Interface replacements in a nanobody directed at ribonuclease VapC

The binder, a nanobody, covered a largely helical surface of ribonuclease VapC, where alanines and larger aliphatic side chains lay among serines, aspartates and short loops. All structures and effects described here came from computation, and none from experiment.

Target sequence: MLYLLDTNSYIYLLSGTYPSLASRVAASDAGSIGMSAIVFAELAIGSANGKLPPIDVIDDILAATPLIAFDEVAARAYARVPFRRARFDRLLAAHALSIGAVVVTNNEADFADVPGLKIENWTKA

Starting binder: QVQLVESGGALVQPGGSLRLSCAASGFTERPLFDRWYRQAPGKEREWVAGMFVPVGVTSYEDSVKGRFTISRDDARNTVYLQMNSLKPEDTAVYYCNVLTKRDYWGQGTQVTVSS

Backbone model:
């Protein structure tokens, strides 16, 4: 099963705020967690604006974690995601649908309106 | 050639302590996780503890929380598992694992907790 963590999940992982999230990530099989290019873009904007995590930590993650391109299949899947104001979560949902991935999020309500999307919350024990 | 060599497994009495070591060599990629797994007889291998290397965040399986501690000595490229308050159910072969883009495994070290 392939998992895509949302941006906040990476922030929580890197801060250690939720032990259950850290445990689930640490116990995961090689290659089972990928980083969406959408999440990378959001993290990179944050870093460019002086927010944590710094870009070198993000680059360390990418050295060992697949960066998943947002391609034509993902772009077409975006039409099936219910419209909201342009938000990174809408693009992430489309990306996950396009590759059959599970979105890992602590904000399940932000994704609950997306038909066919699998969602897991690893901040809950 | 990547190598992970565990050591420190022994026979101990319940309530005792052990420190396992995992010496790593030959890596050309940065680790994402340093991890410990264990496999008891007749059971599947299970994750025990991990360290997210970029920031040093540690995590533990529920049954070992408060008793086991993972740590790393970067200068020696060695990962440790300090195991305290050992119980008979901790008896297993303990495996070191390093995750980069792929998993690397050691050969294991036997820990036996018996009165």
């Amino acid at each position: 099963m392939l998992y895509l963590l949302d941006t906040n999940s990476y922030i929580y992982l890197l801060s250690g705020t939720y032990p259950s999230l850290a445990s689930r990530v640490a116990a995961s099989d090689a290659g089972s967690i990928g980083m969406s290019a959408i999440v990378f873009a959001e993290l990179a904007i944050g870093s460019a604006n002086g927010k944590l995590p710094p870009i070198d930590v993000i680059d360390d993650i990418l050295a060992a974690t697949p960066l998943i391109a947002f391609d034509e299949v993902a772009a077409r899947a975006y039409a099936r995601v219910p419209f909201r104001r342009a938000r990174f979560d809408r693009l992430l949902a489309a990306h996950a649908l396009s590759i059959g991935a599970v979105v890992v999020t602590n904000n399940e309500a932000d994704f609950a309106d997306v038909p066919g999307l699998k969602i897991e919350n690893w901040t809950k024990a | 050639q990547v190598q992970l060599v565990e050591s420190g497994g022994a026979l101990v009495q319940p309530g005792g302590s052990l420190r396992l070591s995992c010496a790593a060599s030959g890596f050309t990629e940065r680790p994402l996780f340093d991890r410990w797994y264990r496999q008891a007889p007749g059971k599947e291998r299970e994750w025990v503890a991990g360290m997210f290397v970029p920031v040093g965040v540690t995590s533990y399986e529920d049954s070992v929380k408060g008793r086991f501690t993972i740590s790393r000595d970067d200068a020696r490229n060695t990962v440790y598992l300090q195991m305290n308050s050992l119980k008979p159910e901790d008896t297993a072969v303990y495996y070191c694992n390093v995750l980069t883009k792929r998993d690397y495994w050691g050969q294991g070290t036997q820990v036996t907790v018996s009165s």

Residues are numbered sequentially along each chain, without an antibody numbering scheme. Each round began from the best design so far and was compared with it.

Round 1. With V to L at position 55, the binder was predicted to bind the target less readily. Both side chains rested against target L14 and V57 from CDR2. Leucine thus added bulk without finding a new partner, and perhaps fitted the space less comfortably. Valine stayed.

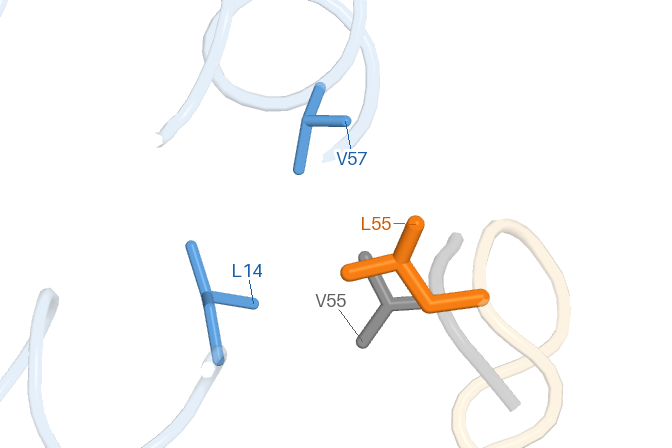
V to L at position 55 beside target L14 and V57, with the old side chain gray, the new one orange and target residues blue. Throughout, dashed lines are the polar contacts of just the one model drawn; a bond that most other predictions lack is treated as absent in the text.

Round 2. Checked in silico, F to L at position 33, G to L at 50, P to S at 54 and S to N at 59 looked like a large downgrade, with no reliable placement on the target. The original residues had met target V25 and A26 (F33), D60 (P54), and A22 and S23 (S59). Binder G50 had just grazed target A26, so leucine may have lacked room, but no single cause could be isolated. None was kept.

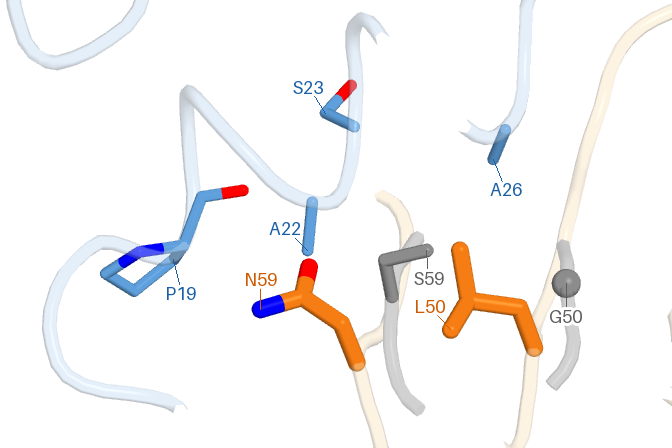
S to N at position 59 and G to L at 50, near target P19, A22, S23 and A26.

Round 3. V to replace F at position 52 was annotated as strongly affinity-reducing in the prediction, and was dropped. The ring of F52 had spanned target L13, L14 and I61, whereas the variant had no credible docked position. Valine was probably too short to cover this hydrophobic patch.

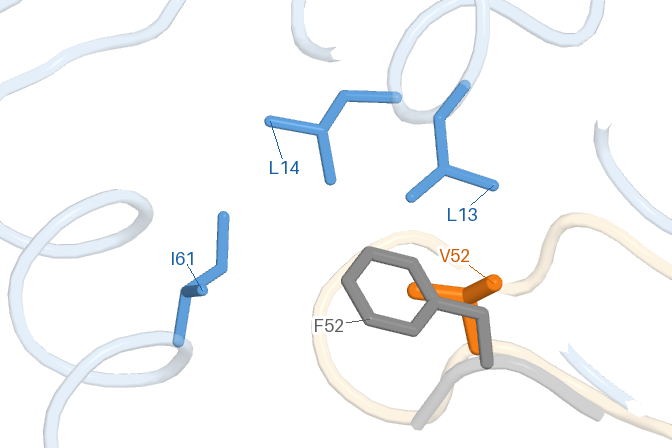
F to V at position 52, with target L13, L14 and I61.

Round 4. F to L at positions 33 and 52, V to T at 55 and L to K at 99 together appeared inconsequential for predicted binding. Binder L33 retained target A26, L52 retained L13 and L14, and T55 retained L14, although each lost a partner. K99 only brushed the area around target A30. Leucine apparently had enough reach at 52 where valine had not, but the set brought no gain and was left behind.

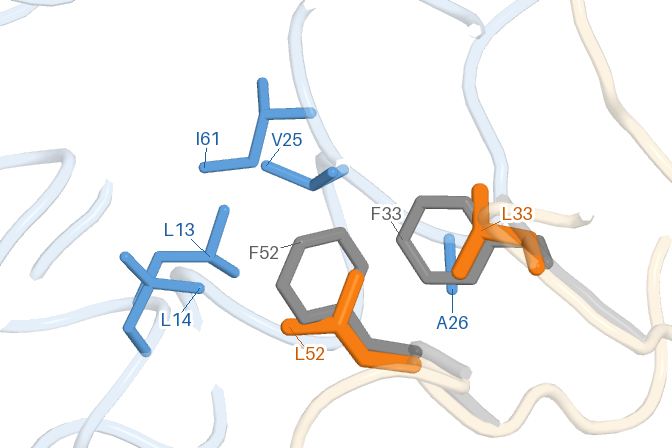
F to L at positions 52 and 33, with target L13, L14, V25, A26 and I61.

Round 5. After D to T at position 103, computed binding deteriorated relative to the best design so far. Both residues lay at the edge of CDR3, only skimming target A30, so the contacts did not explain the loss. Aspartate remained.

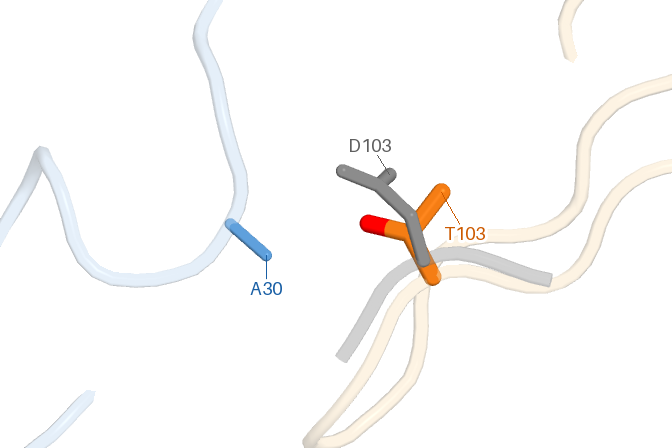
D to T at position 103, beside target A30.

Round 6. F to D at position 52, S to G at 59, T to E at 100 and D to E at 103 were expected to leave the binder far less able to bind. No dependable complex emerged, and the set was discarded. Putting a carboxylate against target L13, L14 and I61 would cost it its surrounding water, a plausible cause, though the other replacements may have contributed.

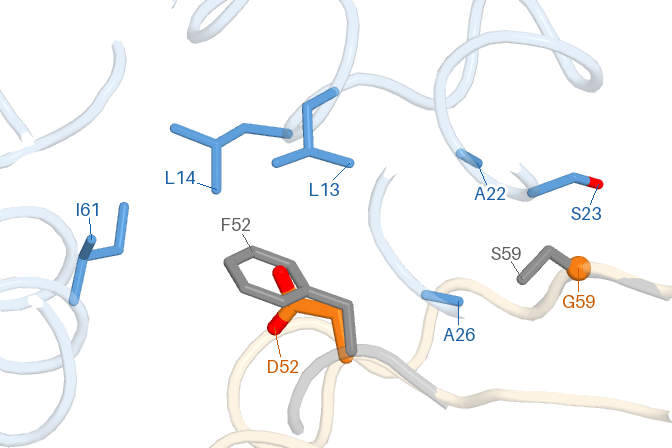
F to D at position 52 and S to G at 59, laid onto the earlier design's pose near target L13, L14, A22, S23, A26 and I61.

Round 7. With R to T at position 30, the binder was predicted to bind about as before. The salt bridge from this CDR1 arginine to target D60 disappeared, as did the contact between binder V55 and target V57. The charge pair therefore seemed dispensable here, perhaps because water competed for it. Arginine stayed.

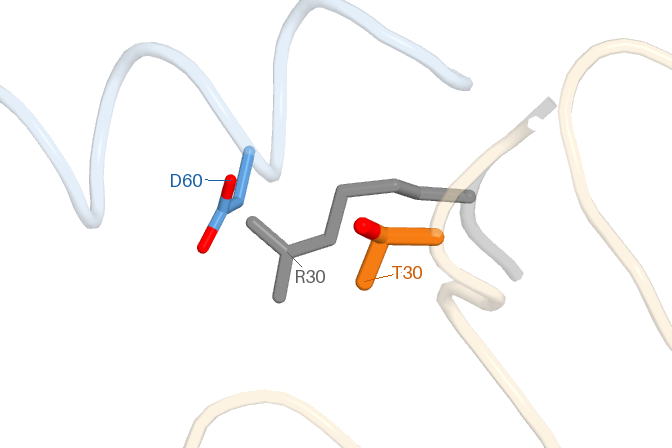
R to T at position 30, with target D60.

Round 8. G to R at position 50, S to G at 59, R to Y at 102 and D to N at 103 looked in silico like a severe downgrade. The binder could not be placed with confidence. As in round 2, a bulky residue had replaced the glycine facing target A26, which again suggested crowding without proving it. All were set aside.

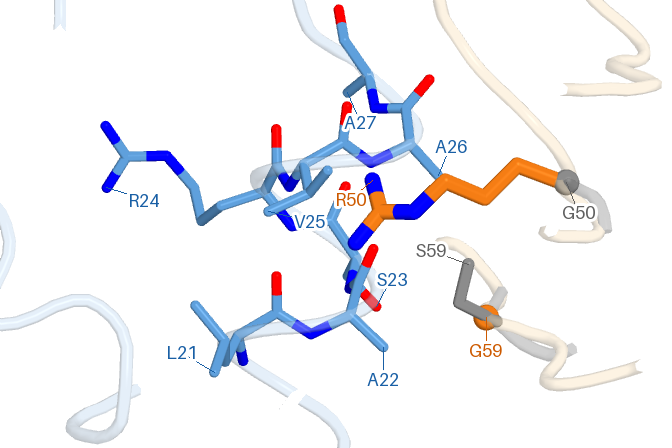
S to G at position 59 and G to R at 50, laid onto the earlier design's pose beside target L21 through A27.

Round 9. The prediction for R to N at position 30, F to V at 33, V to L at 57 and T to S at 100 was sharply affinity-reducing, with no trustworthy binding arrangement. Shrinking binder F33 may have uncovered target V25 and A26, but the effects could not be separated. The starting binder remained the best design so far.

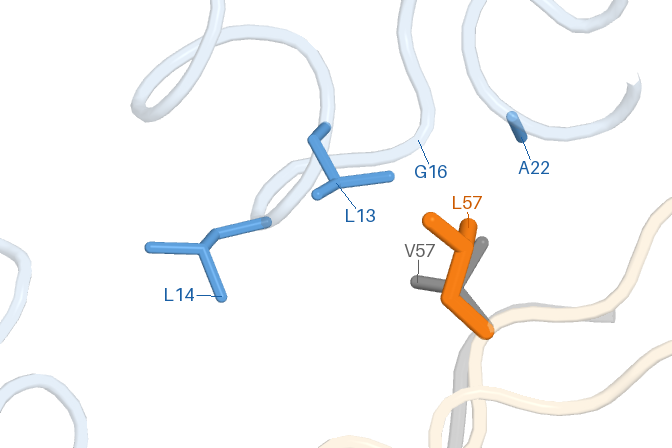
V to L at position 57, laid onto the earlier design's pose near target L13, L14, G16 and A22.

Round 10. L to W at position 99 appeared beneficial to predicted binding. Leucine had contacted only target A30, while tryptophan also reached S28 and hydrogen-bonded to the backbone of A64. Its broad ring and donor NH probably suited a surface of small side chains and accessible backbone. Binder D103 also gained a hydrogen bond to the backbone of target A30, despite approaching the like-charged D29. W99 was carried forward.

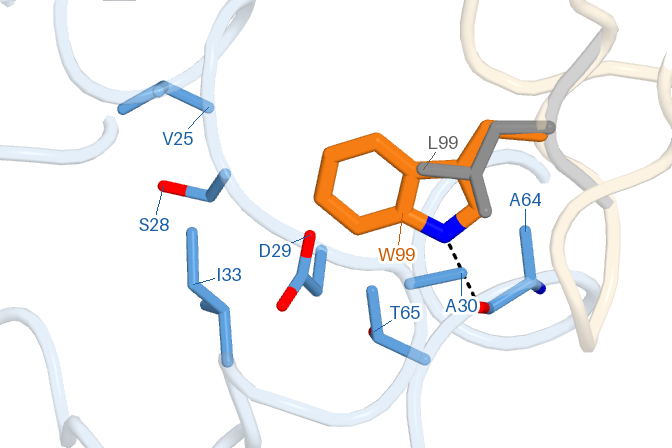
L to W at position 99, among target V25, S28, D29, A30, I33, A64 and T65.

Round 11. With R to K at position 30 and V to L at 57, modelled binding improved over the best design so far. Lysine preserved the salt bridge to target D60 and also lay against that residue. Binder L57 met target G16 as valine had, while V55 loosened from target L14. Closer packing may have helped, though neither replacement could be credited alone. Both were kept.

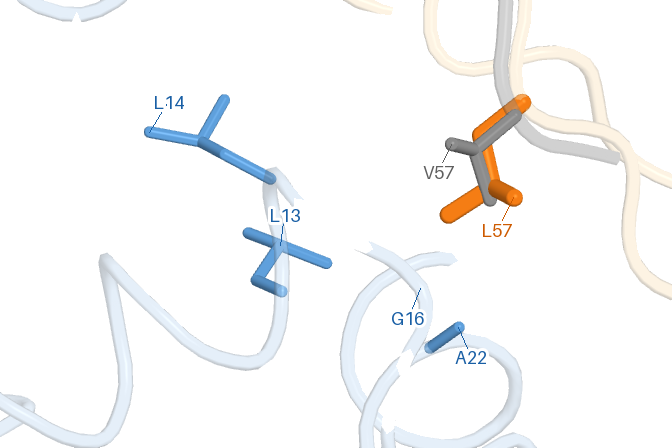
V to L at position 57, near target L13, L14, G16 and A22.

Round 12. S to G at position 59 and R to K at 102 were predicted to leave the binder much less able to bind, and no convincing complex formed. Binder S59 had rested on target A22, whereas R102 had hardly reached A30. Losing the serine seemed the likelier cause, but it was never tested alone. Neither was retained.

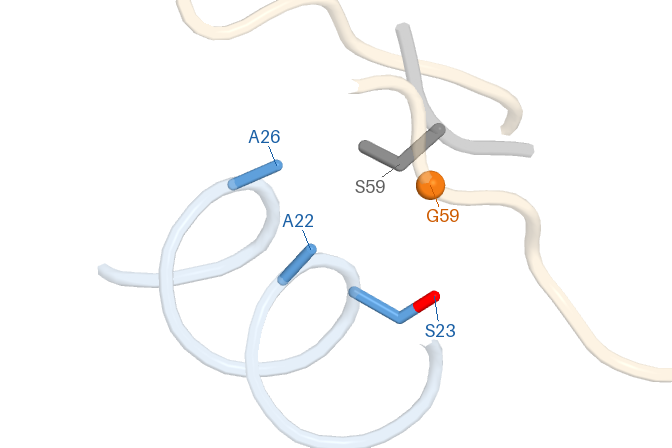
S to G at position 59, with target A22, S23 and A26.

Round 13. With K to T at position 30 and D to G at 103, the binder was expected to bind far less readily, and its placement became uncertain. The replaced residues had held target D60 and the backbone of A30, respectively. Threonine at 30 had been tolerated in an earlier design and a change at 103 had not, so suspicion fell on the glycine. The pair was rejected.

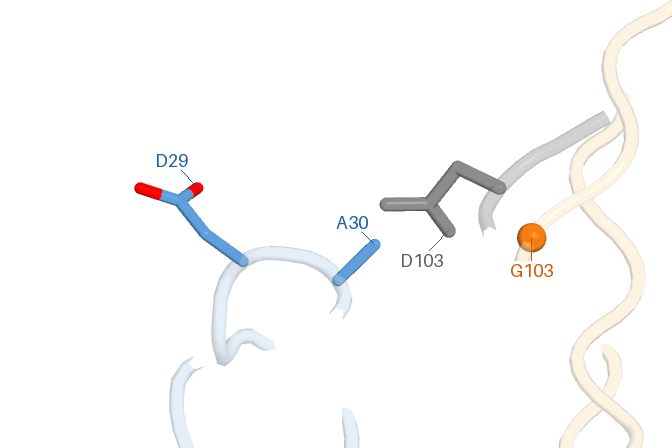
D to G at position 103, beside target D29 and A30.

Round 14. Checked in silico, F to M at position 33 and F to T at 52 amounted to a major downgrade, without a reliable docked model. The rings had covered target V25 and A26, and L13, L14 and I61, respectively. Threonine resembles valine in shape and probably shared its lack of reach, although methionine may also have mattered. Both phenylalanines stayed.

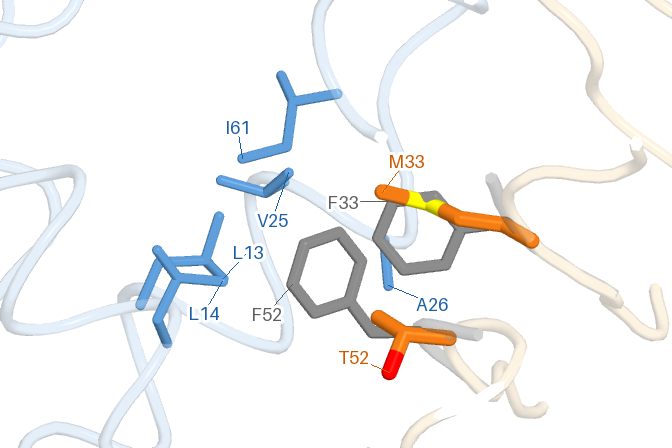
F to T at position 52 and F to M at 33, laid onto the earlier design's pose near target L13, L14, V25, A26 and I61.

Round 15. K to R at position 30, V to T at 55, L to E at 57 and W to L at 99 were computed to be strongly affinity-reducing. No position on the target could be trusted. The set undid earlier gains, including the tryptophan's hold on target S28 and A64, and put a charge where leucine had met target G16. Either might have hurt, and nothing was kept.

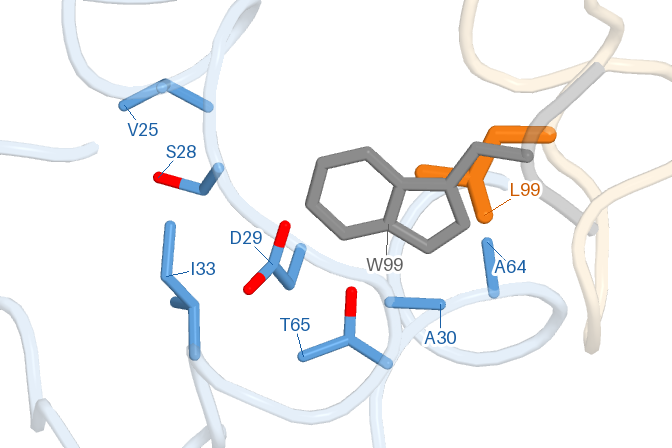
W to L at position 99, among target V25, S28, D29, A30, I33, A64 and T65.

Round 16. F to Y at position 33, P to Y at 54, S to Y at 59 and R to Y at 102 appeared highly detrimental to predicted binding, leaving no well-defined complex. Binder P54 and S59 had sat directly against target D60 and A22, so large rings may not have fitted. The best design so far was unchanged.

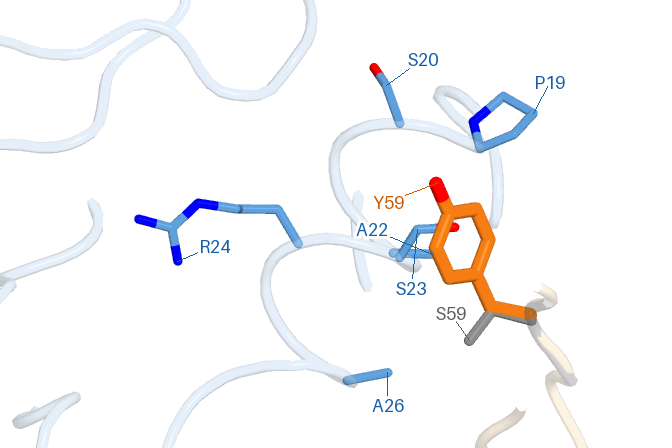
S to Y at position 59, laid onto the earlier design's pose near target P19, S20, A22, S23, R24 and A26.

Round 17. After F to L at position 52, L to I at 57, T to L at 100 and K to R at 101, predicted binding improved. Binder L52 kept only target L13, I57 met S15 instead of G16, and V55 regained L14. In CDR3, L100 settled against target A64, and R101 hydrogen-bonded to the backbone of A63 and, through its own main chain, to A64. Binder W99 gained target I33, though its hydrogen bond to A64 was lost, as was the contact of binder L32 with A64. The firmer CDR3 contact plausibly outweighed the losses, and all four were carried forward.

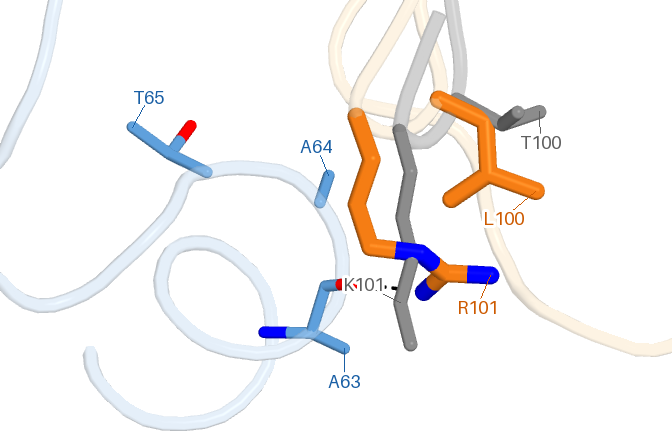
K to R at position 101 and T to L at 100, with target A63, A64 and T65.

Round 18. E to D at position 29, L to W at 32, F to V at 33 and L to T at 100 were expected to leave the binder far less able to bind. Binder W32 reached target L13, L14 and A64 as well as I61, but V33 lost V25, T100 retreated from A64 and D29 had no stable partner. Binder R35 also lost its hydrogen bond to target A26, and W47 its contact with S23. The new ring may have wedged the binder out of position, but the causes were entangled. The set was dropped.

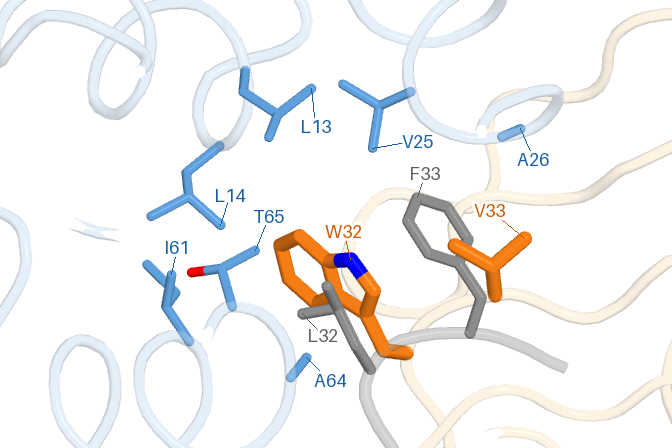
L to W at position 32 and F to V at 33, with target L13, L14, V25, A26, I61, A64 and T65.

Round 19. With R to L at position 101, the binder was predicted to bind much as before. Leucine lost the hydrogen bond to target A63, but kept the main-chain bond and contact with A64 and reached T65. This suggested that backbone pairing mattered more here than charge. Arginine was retained.

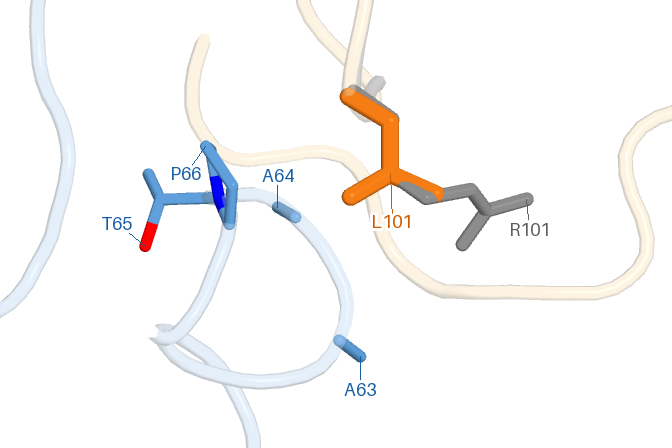
R to L at position 101, beside target A63, A64, T65 and P66.

The best design overall came from round 17 and carried K30, L52, I57, W99, L100 and R101. It was predicted to bind far better than the starting binder, with a confidently modelled interface.

Final binder: QVQLVESGGALVQPGGSLRLSCAASGFTEKPLFDRWYRQAPGKEREWVAGMLVPVGITSYEDSVKGRFTISRDDARNTVYLQMNSLKPEDTAVYYCNVWLRRDYWGQGTQVTVSS

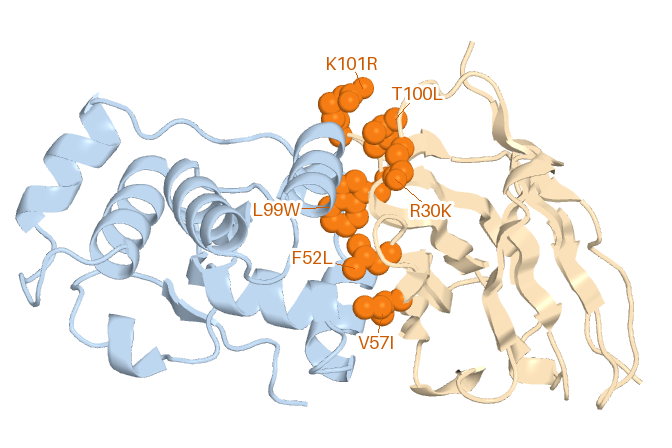
The whole final complex, with the target pale blue, the binder pale orange and side chains differing from the start as orange spheres.

Against this target, the predictions favored hydrophobic cover combined with hydrogen bonds to its backbone. The clearest single gain was tryptophan at binder position 99, finally lying across target V25, S28, A30 and I33. Beside it, the best design had leucine at 100 and a main-chain bond from 101 to target A64, which either arginine or leucine supplied. Position 52 called for phenylalanine or leucine over target L13, while valine at 55 and leucine or isoleucine at 57 lined the neighboring surface. Binder F33, R35 and W47 held the helix around target A26, though R35 and W47 were never varied. Lysine at 30 paired with target D60, but a salt bridge there had proved dispensable in the starting model. The predictions argued against short side chains at 52, leucine at 55 and replacing D103. More tentatively, since these changes came only in combinations, they discouraged bulk at 50, valine at 33 and any of the replacements tried for S59 or R102.